# Side-chain edits to a minibinder against a phage ABA sandwich domain

A tryptophan on a loop is the most distinctive residue of this site on a phage ABA sandwich domain-containing protein. Beside it lie a tyrosine, the start of a helix bearing glutamates, and the edge of a β-sheet. The binder is a 63-residue minibinder. All structures and binding effects here are computed rather than measured, and may be mistaken.

Target sequence: MTQKEQMVKLFKDNGLVKEDVFKHKHYTIITRSGIDKIQANLSIYISYDVIRCEPNYAVVKASANLHEESAIETFGSALKGEGYKDGNTNTWYVIETAEKRAMSRAVLKLAGLYALGVYGEDESESFKR

Starting binder: METREFTVRVPRGTPTEEIIDRARRAAREHGVELGPSVLDARASMRIERYRDYVIYHFRVRLP

Here is the predicted structure of the unmutated complex.
């Protein structure tokens, strides 16, 4: 089975539809709703610790597990710049942005999609360099 | 006795600066002052997210 066939099978197994997936440059991206579907389908439990919390900067650690396996840990960050080029987000909601980035990474890693080069929409914001 | 614990409950989509302001007020109500960096070595913060609101749990060690 090719990597593309493996990716399509994982999409179908998790209930993703065409609207949950898109391409950006050479990246395959799962929408925010698609990430939520994968998390629900796999029953992934995630807890979140805030590591840094400033009005314009947040770092969140996601501790996630699938079934009874040891939790994996991922980090998401958000730095609001004064202009588009000074940070990695333009939102006042840096805690929520950091959390979503950590969650997306954790879900995709546990689903086996990260190893196939699939990324989350919330992670793709930094790809626009 | 060596720690203070408190929570901040906000609607989803509350700006981070408002969350911090509320956390400082809640800390003072519990007899502690958060440092200039909200999460210095003495403080921790966890997220408990619900459909319409979020609860942030703080724990602060006393000097």
């Amino acid at each position: 089975m090719t990597q593309k066939e493996q990716m399509v099978k994982l999409f179908k197994d998790n209930g993703l539809v065409k609207e949950d997936v898109f391409k950006h440059k050479h990246y395959t991206i799962i929408t925010r709703s698609g990430i939520d579907k994968i998390q629900a389908n796999l029953s992934i439990y995630i807890s979140y610790d805030v590591i840094r919390c400033e009005p314009n900067y947040a770092v969140v650690k996601a501790s996630a597990n699938l079934h009874e396996e040891s939790a994996i840990e991922t980090f998401g960050s958000a730095l609001k710049g004064e202009g588009y080029k000074d940070g990695n987000t333009n939102t006042w909601y840096v805690i929520e942005t950091a959390e979503k980035r950590a969650m997306s990474r954790a879900v995709l890693k546990l689903a086996g999609l990260y190893a196939l080069g699939v990324y989350g929409e919330d992670e793709s914001e930094s790809f626009k360099r | 006795m060596e720690t203070r614990e408190f929570t901040v409950r906000v609607p989803r989509g509350t700006p981070t600066e408002e969350i911090i302001d509320r956390a400082r007020r809640a800390a003072r109500e519990h007899g502690v002052e958060l440092g200039p960096s909200v999460l210095d070595a003495r403080a921790s913060m966890r997220i408990e997210r619900y459909r319409d609101y979020v609860i942030y749990h703080f724990r602060v060690r006393l000097p």

In the starting model, the binder's first helix rests against the target's P55, V94 and I95, while its second strand pairs with the target's backbone at Y48 and V50. Each design edits the best design so far and is compared with it.

## 1. E17G and R49Y

Once E17G and R49Y are made, the binder is predicted to grip the target far more loosely. Glycine scarcely reaches the target's P55, where the binder's E17 packed. Tyrosine still lies against the target's E99 but cannot keep arginine's salt bridge. Lost charge pairing and a helix weakened by glycine are both plausible causes.

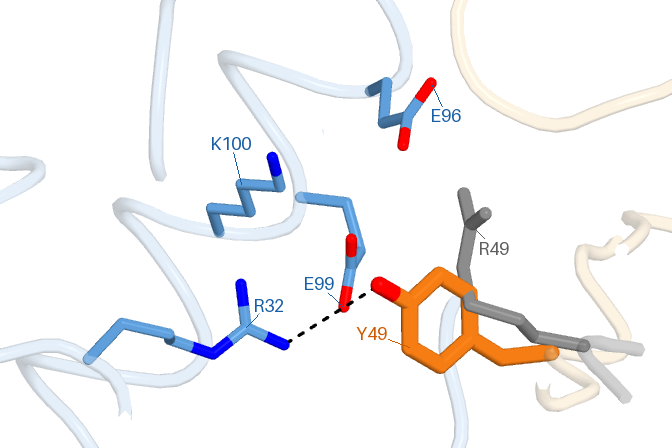
R49Y near the target's E96, E99 and K100, with the old side chain gray, the new one orange and target residues blue. The close-ups each come from a single predicted structure, whose polar contacts are dashed; the discussion ignores those that don't recur across predictions.

## 2. E18D and I47A

With E18D and I47A, predicted binding stays about level, and neither edit is kept. Binder position 18 has no steady contact either way. Alanine gives up isoleucine's packing against the target's Y48, V50, V60 and E99 but retains the backbone hydrogen bond to Y48, suggesting that strand pairing matters more here than the side chain.

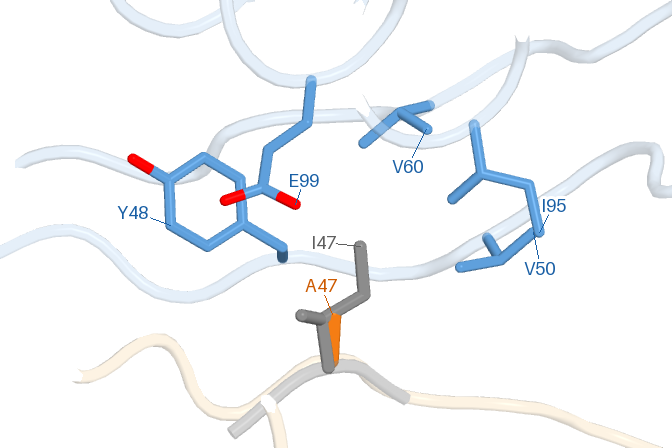
I47A beside the target's Y48, V50, V60 and E99.

## 3. T16Q

Introduced into this binder, T16Q greatly impairs predicted binding, leaving no reliable placement on the target. The binder's T16 packs against the target's V94 and I95 and hydrogen-bonds to the backbone of W92, V94 and I95. A short hydroxyl side chain suits the exposed backbone at the start of a helix, and glutamine is probably too long to substitute.

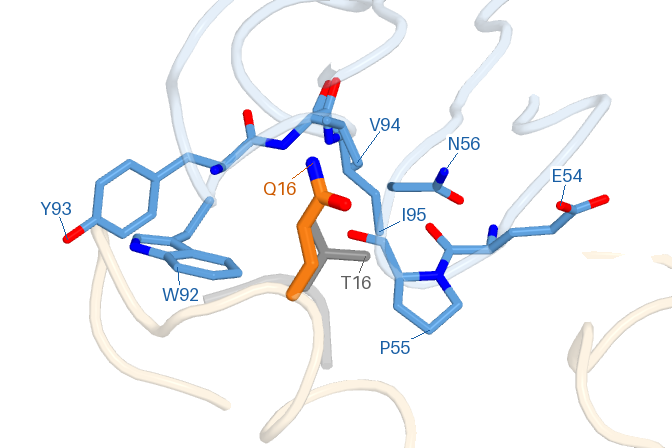
T16Q, laid onto the earlier pose, near the target's W92, V94 and I95.

## 4. A43V and H57R

The A43V and H57R variant is predicted to bind better and becomes the best design so far. Neither position makes steady contact with the target, before or after. Elsewhere, the binder's T16 gains packing on the target's P55, L39 reaches the target's I51, and R46 hydrogen-bonds to the target's S47. The effect appears indirect and cannot be assigned to either edit.

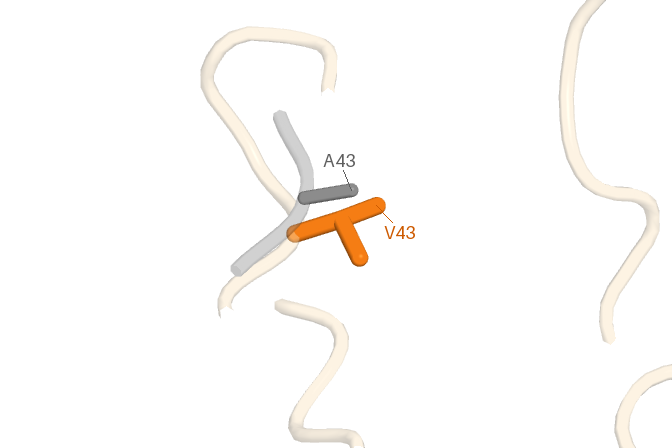
A43V, with no target residue close enough to draw.

## 5. R46P and R49S

Between R46P with R49S and the best design so far, the predicted advantage lies heavily with the latter. The variant has no dependable pose. The edits remove arginines that form salt bridges with the target, R46 with D49 and R49 with E96 and E99. Proline may also distort the binder's pairing strand.

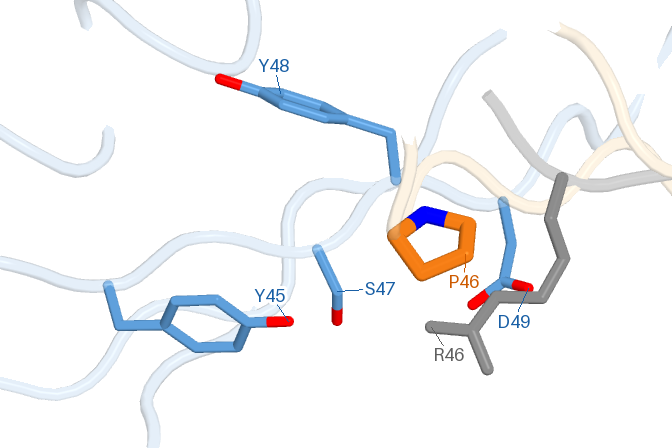
R46P, laid onto the earlier pose, beside the target's S47, Y48 and D49.

## 6. P15A and Y56E

Once P15A and Y56E are made, the modelled grip is far looser and the binder's position uncertain. Its P15 had packed on the target's Y93, and its Y56 on the target's I95. Alanine offers less surface, while glutamate puts a charge beside a hydrophobic side chain. Either could be responsible.

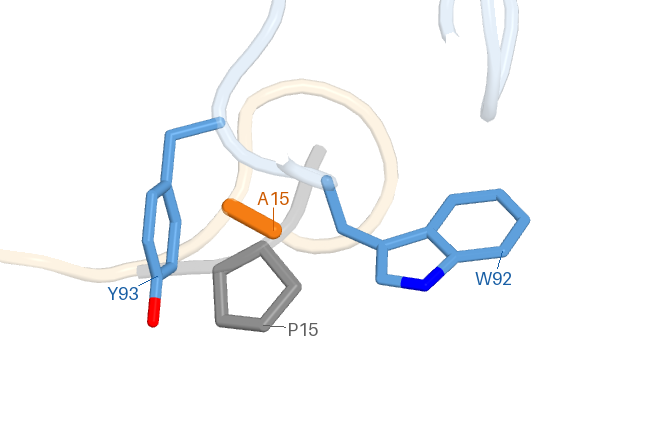
P15A, laid onto the earlier pose, beside the target's W92 and Y93.

## 7. I20K

With I20K, predicted binding drops sharply. Isoleucine packs on the target's C53, E54 and P55, whereas lysine, in a shifted pose, lies against the target's W92 and hydrogen-bonds to the backbone of N88. The binder's G13 and T16 lose their backbone hydrogen bonds to the target's E96 and W92, respectively. A long, charged side chain seems unable to hold the helix on its original patch.

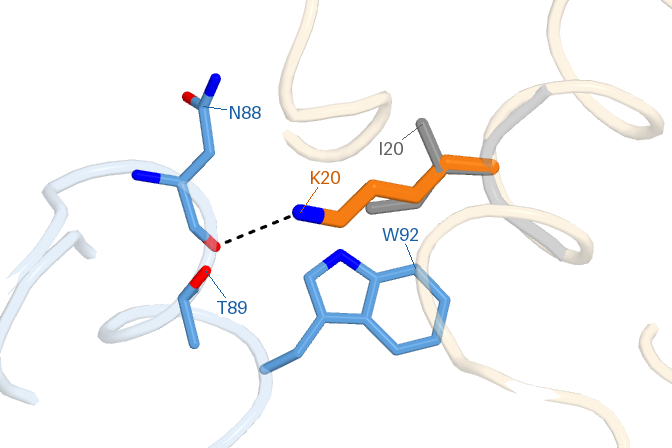
I20K near the target's N88, T89 and W92, with the old binder laid onto the new pose.

## 8. P15E and E17D

Introduced together, P15E and E17D severely impair predicted binding, and no convincing complex emerges. Glutamate replaces a ring that rested on the target's Y93, and aspartate shortens the side chain that reached the target's P55. Both edits flank the binder's T16 and may disturb its seating.

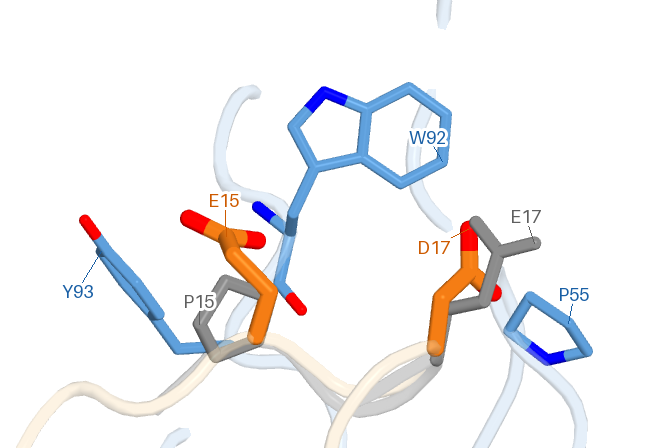
P15E and E17D, laid onto the earlier pose, near the target's P55, W92 and Y93.

## 9. R46F and Y56M

The R46F and Y56M variant is expected to bind far worse and is set aside. Phenylalanine still touches the target's D49 but loses that salt bridge and the hydrogen bond to the target's S47. Methionine preserves contact with the target's I95, and the binder's R12 comes near the target's like-charged K100. Poorer electrostatics is a likely explanation, although methionine may contribute.

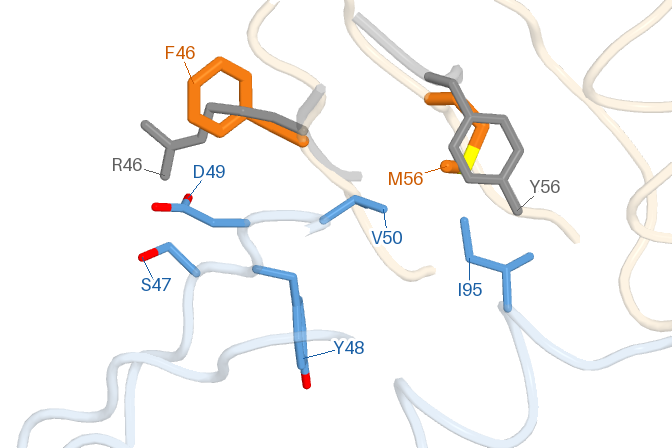
R46F and Y56M with the target's S47, D49 and I95.

## 10. G13I and T16F

Comparing G13I plus T16F with the best design so far, the prediction strongly favors the existing design. The variant finds no settled position. The binder's G13 had hydrogen-bonded through its backbone to the target's E96, in a loop that isoleucine may strain. Phenylalanine brings bulk to position 16 and lacks threonine's hydroxyl.

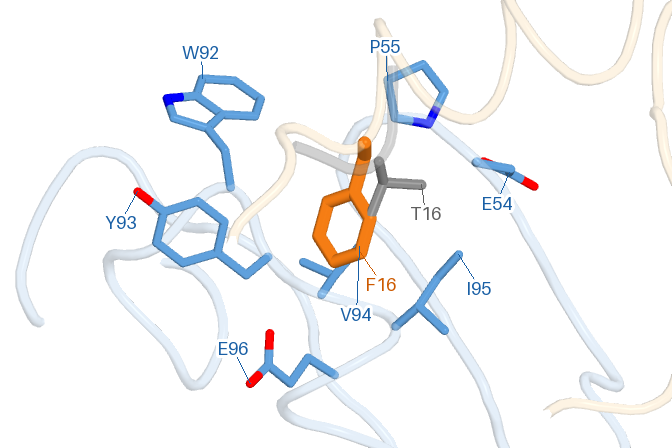
T16F, laid onto the earlier pose, near the target's P55, W92, V94 and I95.

## 11. T16H and I47N

Once T16H and I47N are made, the predicted hold is far weaker, with no trustworthy pose. Histidine can form hydrogen bonds, but its ring probably fits poorly where threonine meets the target's V94 and I95. Asparagine places a polar group by the target's V50 and V60. Design 3 makes position 16 the stronger suspect, without clearing I47N.

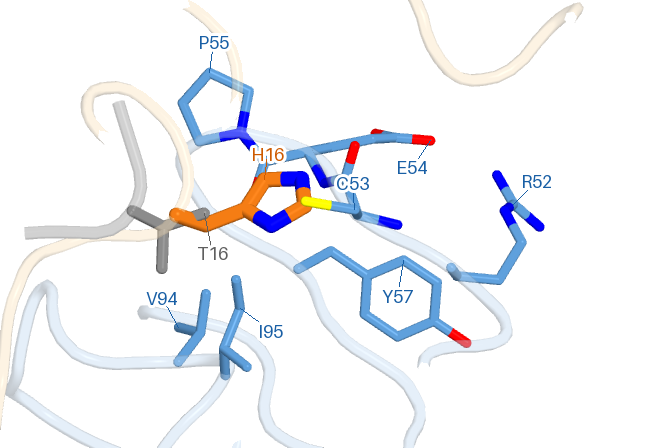
T16H, laid onto the earlier pose, near the target's P55, V94 and I95.

## 12. L39Y

With L39Y, computed binding falls steeply. Leucine lies along the target's V50, I51, R52 and C53, but tyrosine touches only I51. The larger, flatter side chain apparently cannot follow this strand edge as leucine does.

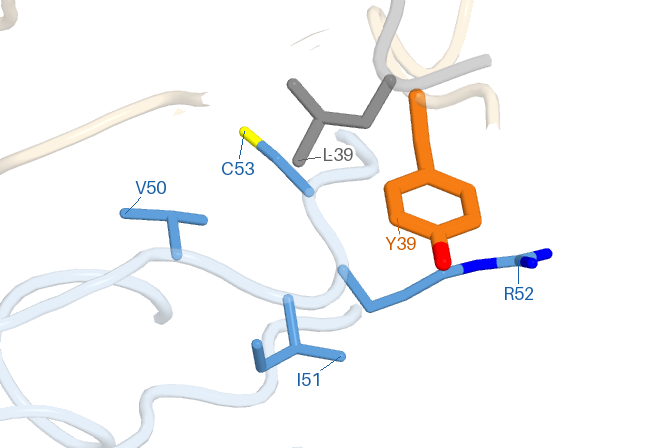
L39Y beside the target's V50, I51, R52 and C53.

## 13. P15E and L39A

In this binder, P15E and L39A greatly impair predicted binding. Glutamate packs on the target's W92 as well as Y93, while alanine keeps the target's V50 and R52 but loses I51 and C53. Hydrogen bonds from the binder's G13 to the target's E96 and from R46 to the target's S47 also disappear. Alanine may be too small, although P15E shares the suspicion.

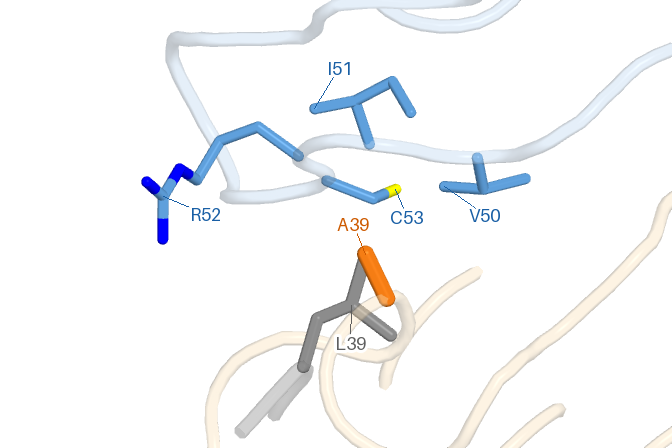
L39A beside the target's V50, I51, R52 and C53.

## 14. P15Y and I20H

The P15Y and I20H variant is predicted to bind far worse and is dropped. Tyrosine packs on the target's W92 instead of Y93. Histidine still touches the target's C53 and E54, adding a hydrogen bond to the C53 backbone, but loses P55. The binder's T16 forfeits its hydrogen bonds to the target's W92 and V94, which probably outweighs the new one.

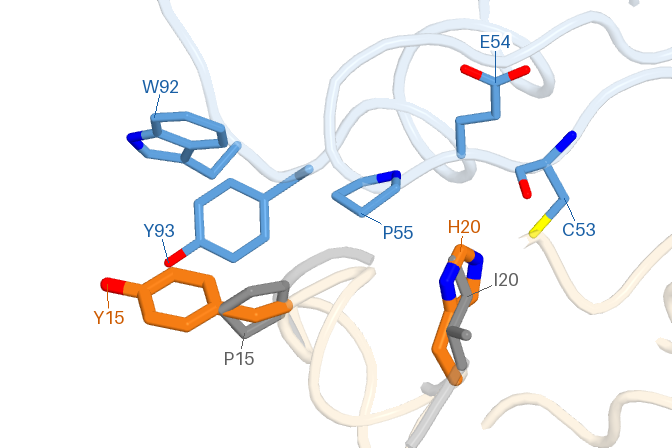
I20H and P15Y with the target's C53, E54, P55, W92 and Y93.

## 15. R12M and L39F

Setting R12M and L39F against the best design so far, the predicted advantage stays with that design. Binder position 12 only grazes the target's E96 in either form. Phenylalanine retains the target's R52 and C53 but loses V50 and I51, and the binder's R46 loses its hydrogen bond to the target's S47. As with tyrosine, a ring at position 39 seems to fit less well than leucine.

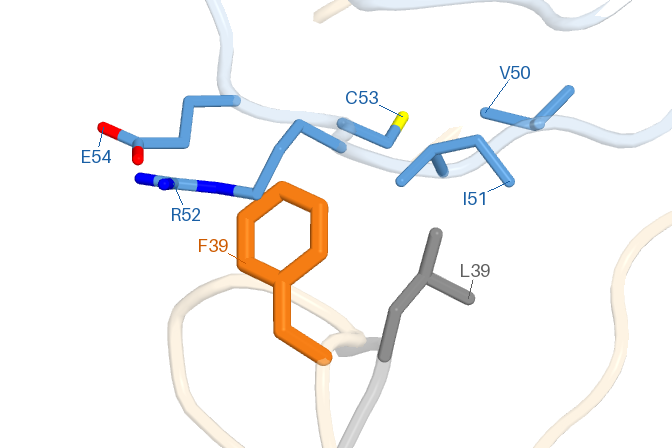
L39F alongside the target's V50, I51, R52 and C53.

## 16. E17W and Y56V

Once E17W and Y56V are made, the expected grip is far looser, and the binder cannot be placed with confidence. Tryptophan may crowd the target's P55, where glutamate packed, and valine may be too short to replace tyrosine against the target's I95. The two effects cannot be separated.

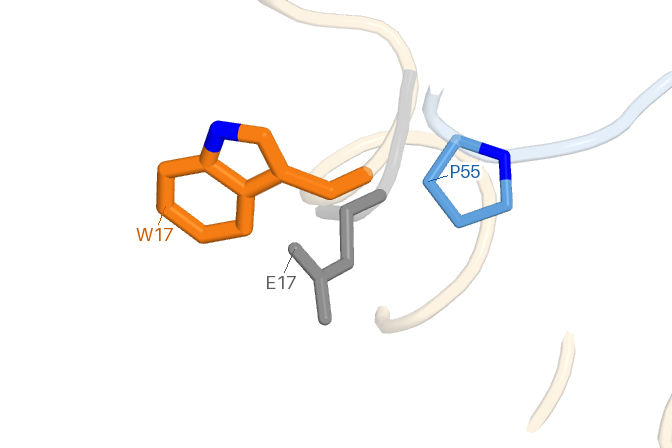
E17W beside the target's P55.

## 17. P15F and S37N

With P15F and S37N, predicted binding rises, and both edits are carried forward. Phenylalanine packs on the target's W92, where proline met Y93, while binder position 37 remains without steady contact. The binder's R49 gains packing and a hydrogen bond with the target's Y48, although R46 loses its bond to the target's S47 and R12 nears the target's K100. Aromatic packing may help, but S37N cannot be discounted, and tyrosine also reached W92 in the much weaker design 14, alongside I20H.

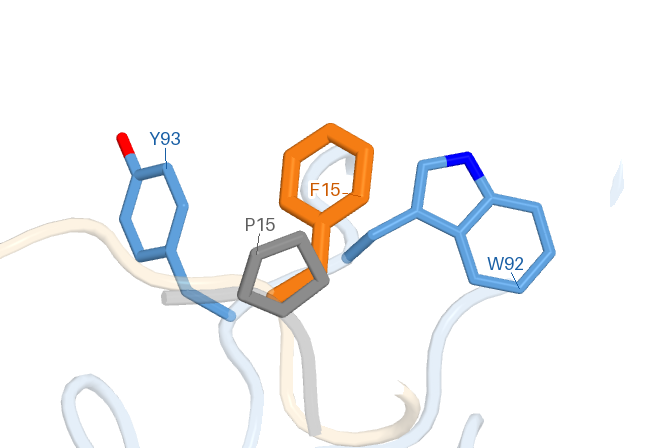
P15F beside the target's W92 and Y93.

## 18. V54R

Introduced into this binder, V54R improves predicted binding and is kept. Valine hardly reaches the target's E96, whereas arginine packs against the target's E99 and forms a salt bridge with it. The binder's R49 loses its hydrogen bond to the target's Y48, but the added charge pairing appears to more than compensate.

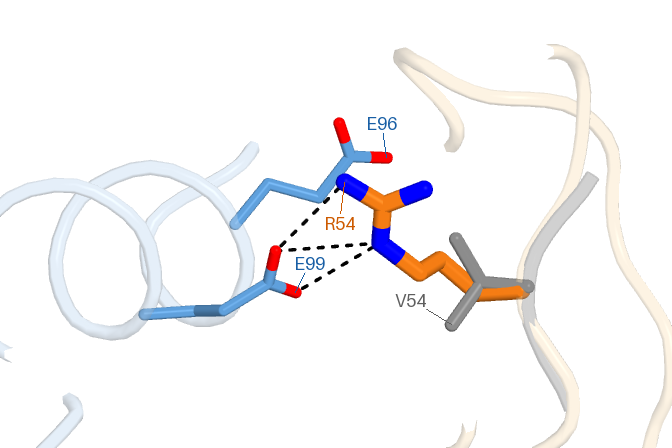
V54R near the target's E96 and E99.

## What the target favors

The best design overall carries P15F, S37N, A43V, V54R and H57R. It is predicted to bind far better than the starting design, with a confidently modelled interface.

Final binder: METREFTVRVPRGTFTEEIIDRARRAAREHGVELGPNVLDARVSMRIERYRDYRIYRFRVRLP

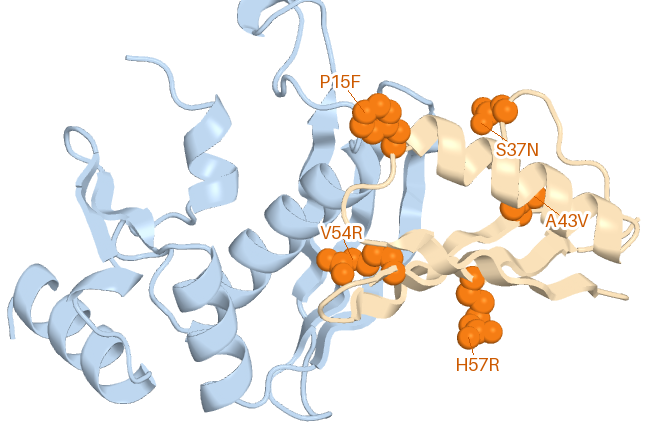
The final complex, with the target pale blue, the binder pale orange and side chains that differ from the start as orange spheres.

The predictions favor a small hydrogen-bonding threonine at binder position 16, seated against the backbone of the target's W92, V94 and I95. They also favor branched aliphatic side chains, I20 against the target's C53 to P55 and L39 along the target's V50 to C53. Single edits at each of these positions cause large predicted losses.

Around this core, the binder's M45 and I47 pair through their backbones with the target's V50 and Y48, though position 47 appears to tolerate alanine. Arginines suit the acidic surface, with R46 facing the target's D49, and R49 and R54 facing its E99. Evidence from paired edits is less direct, but supports keeping G13, E17 and Y56, and placing phenylalanine at position 15, where the final model packs it on the target's W92 and Y93.

The predictions argue against larger side chains at position 16, charged or polar ones at 20, aromatic rings at 39, and removing the arginines that meet the target's acidic residues.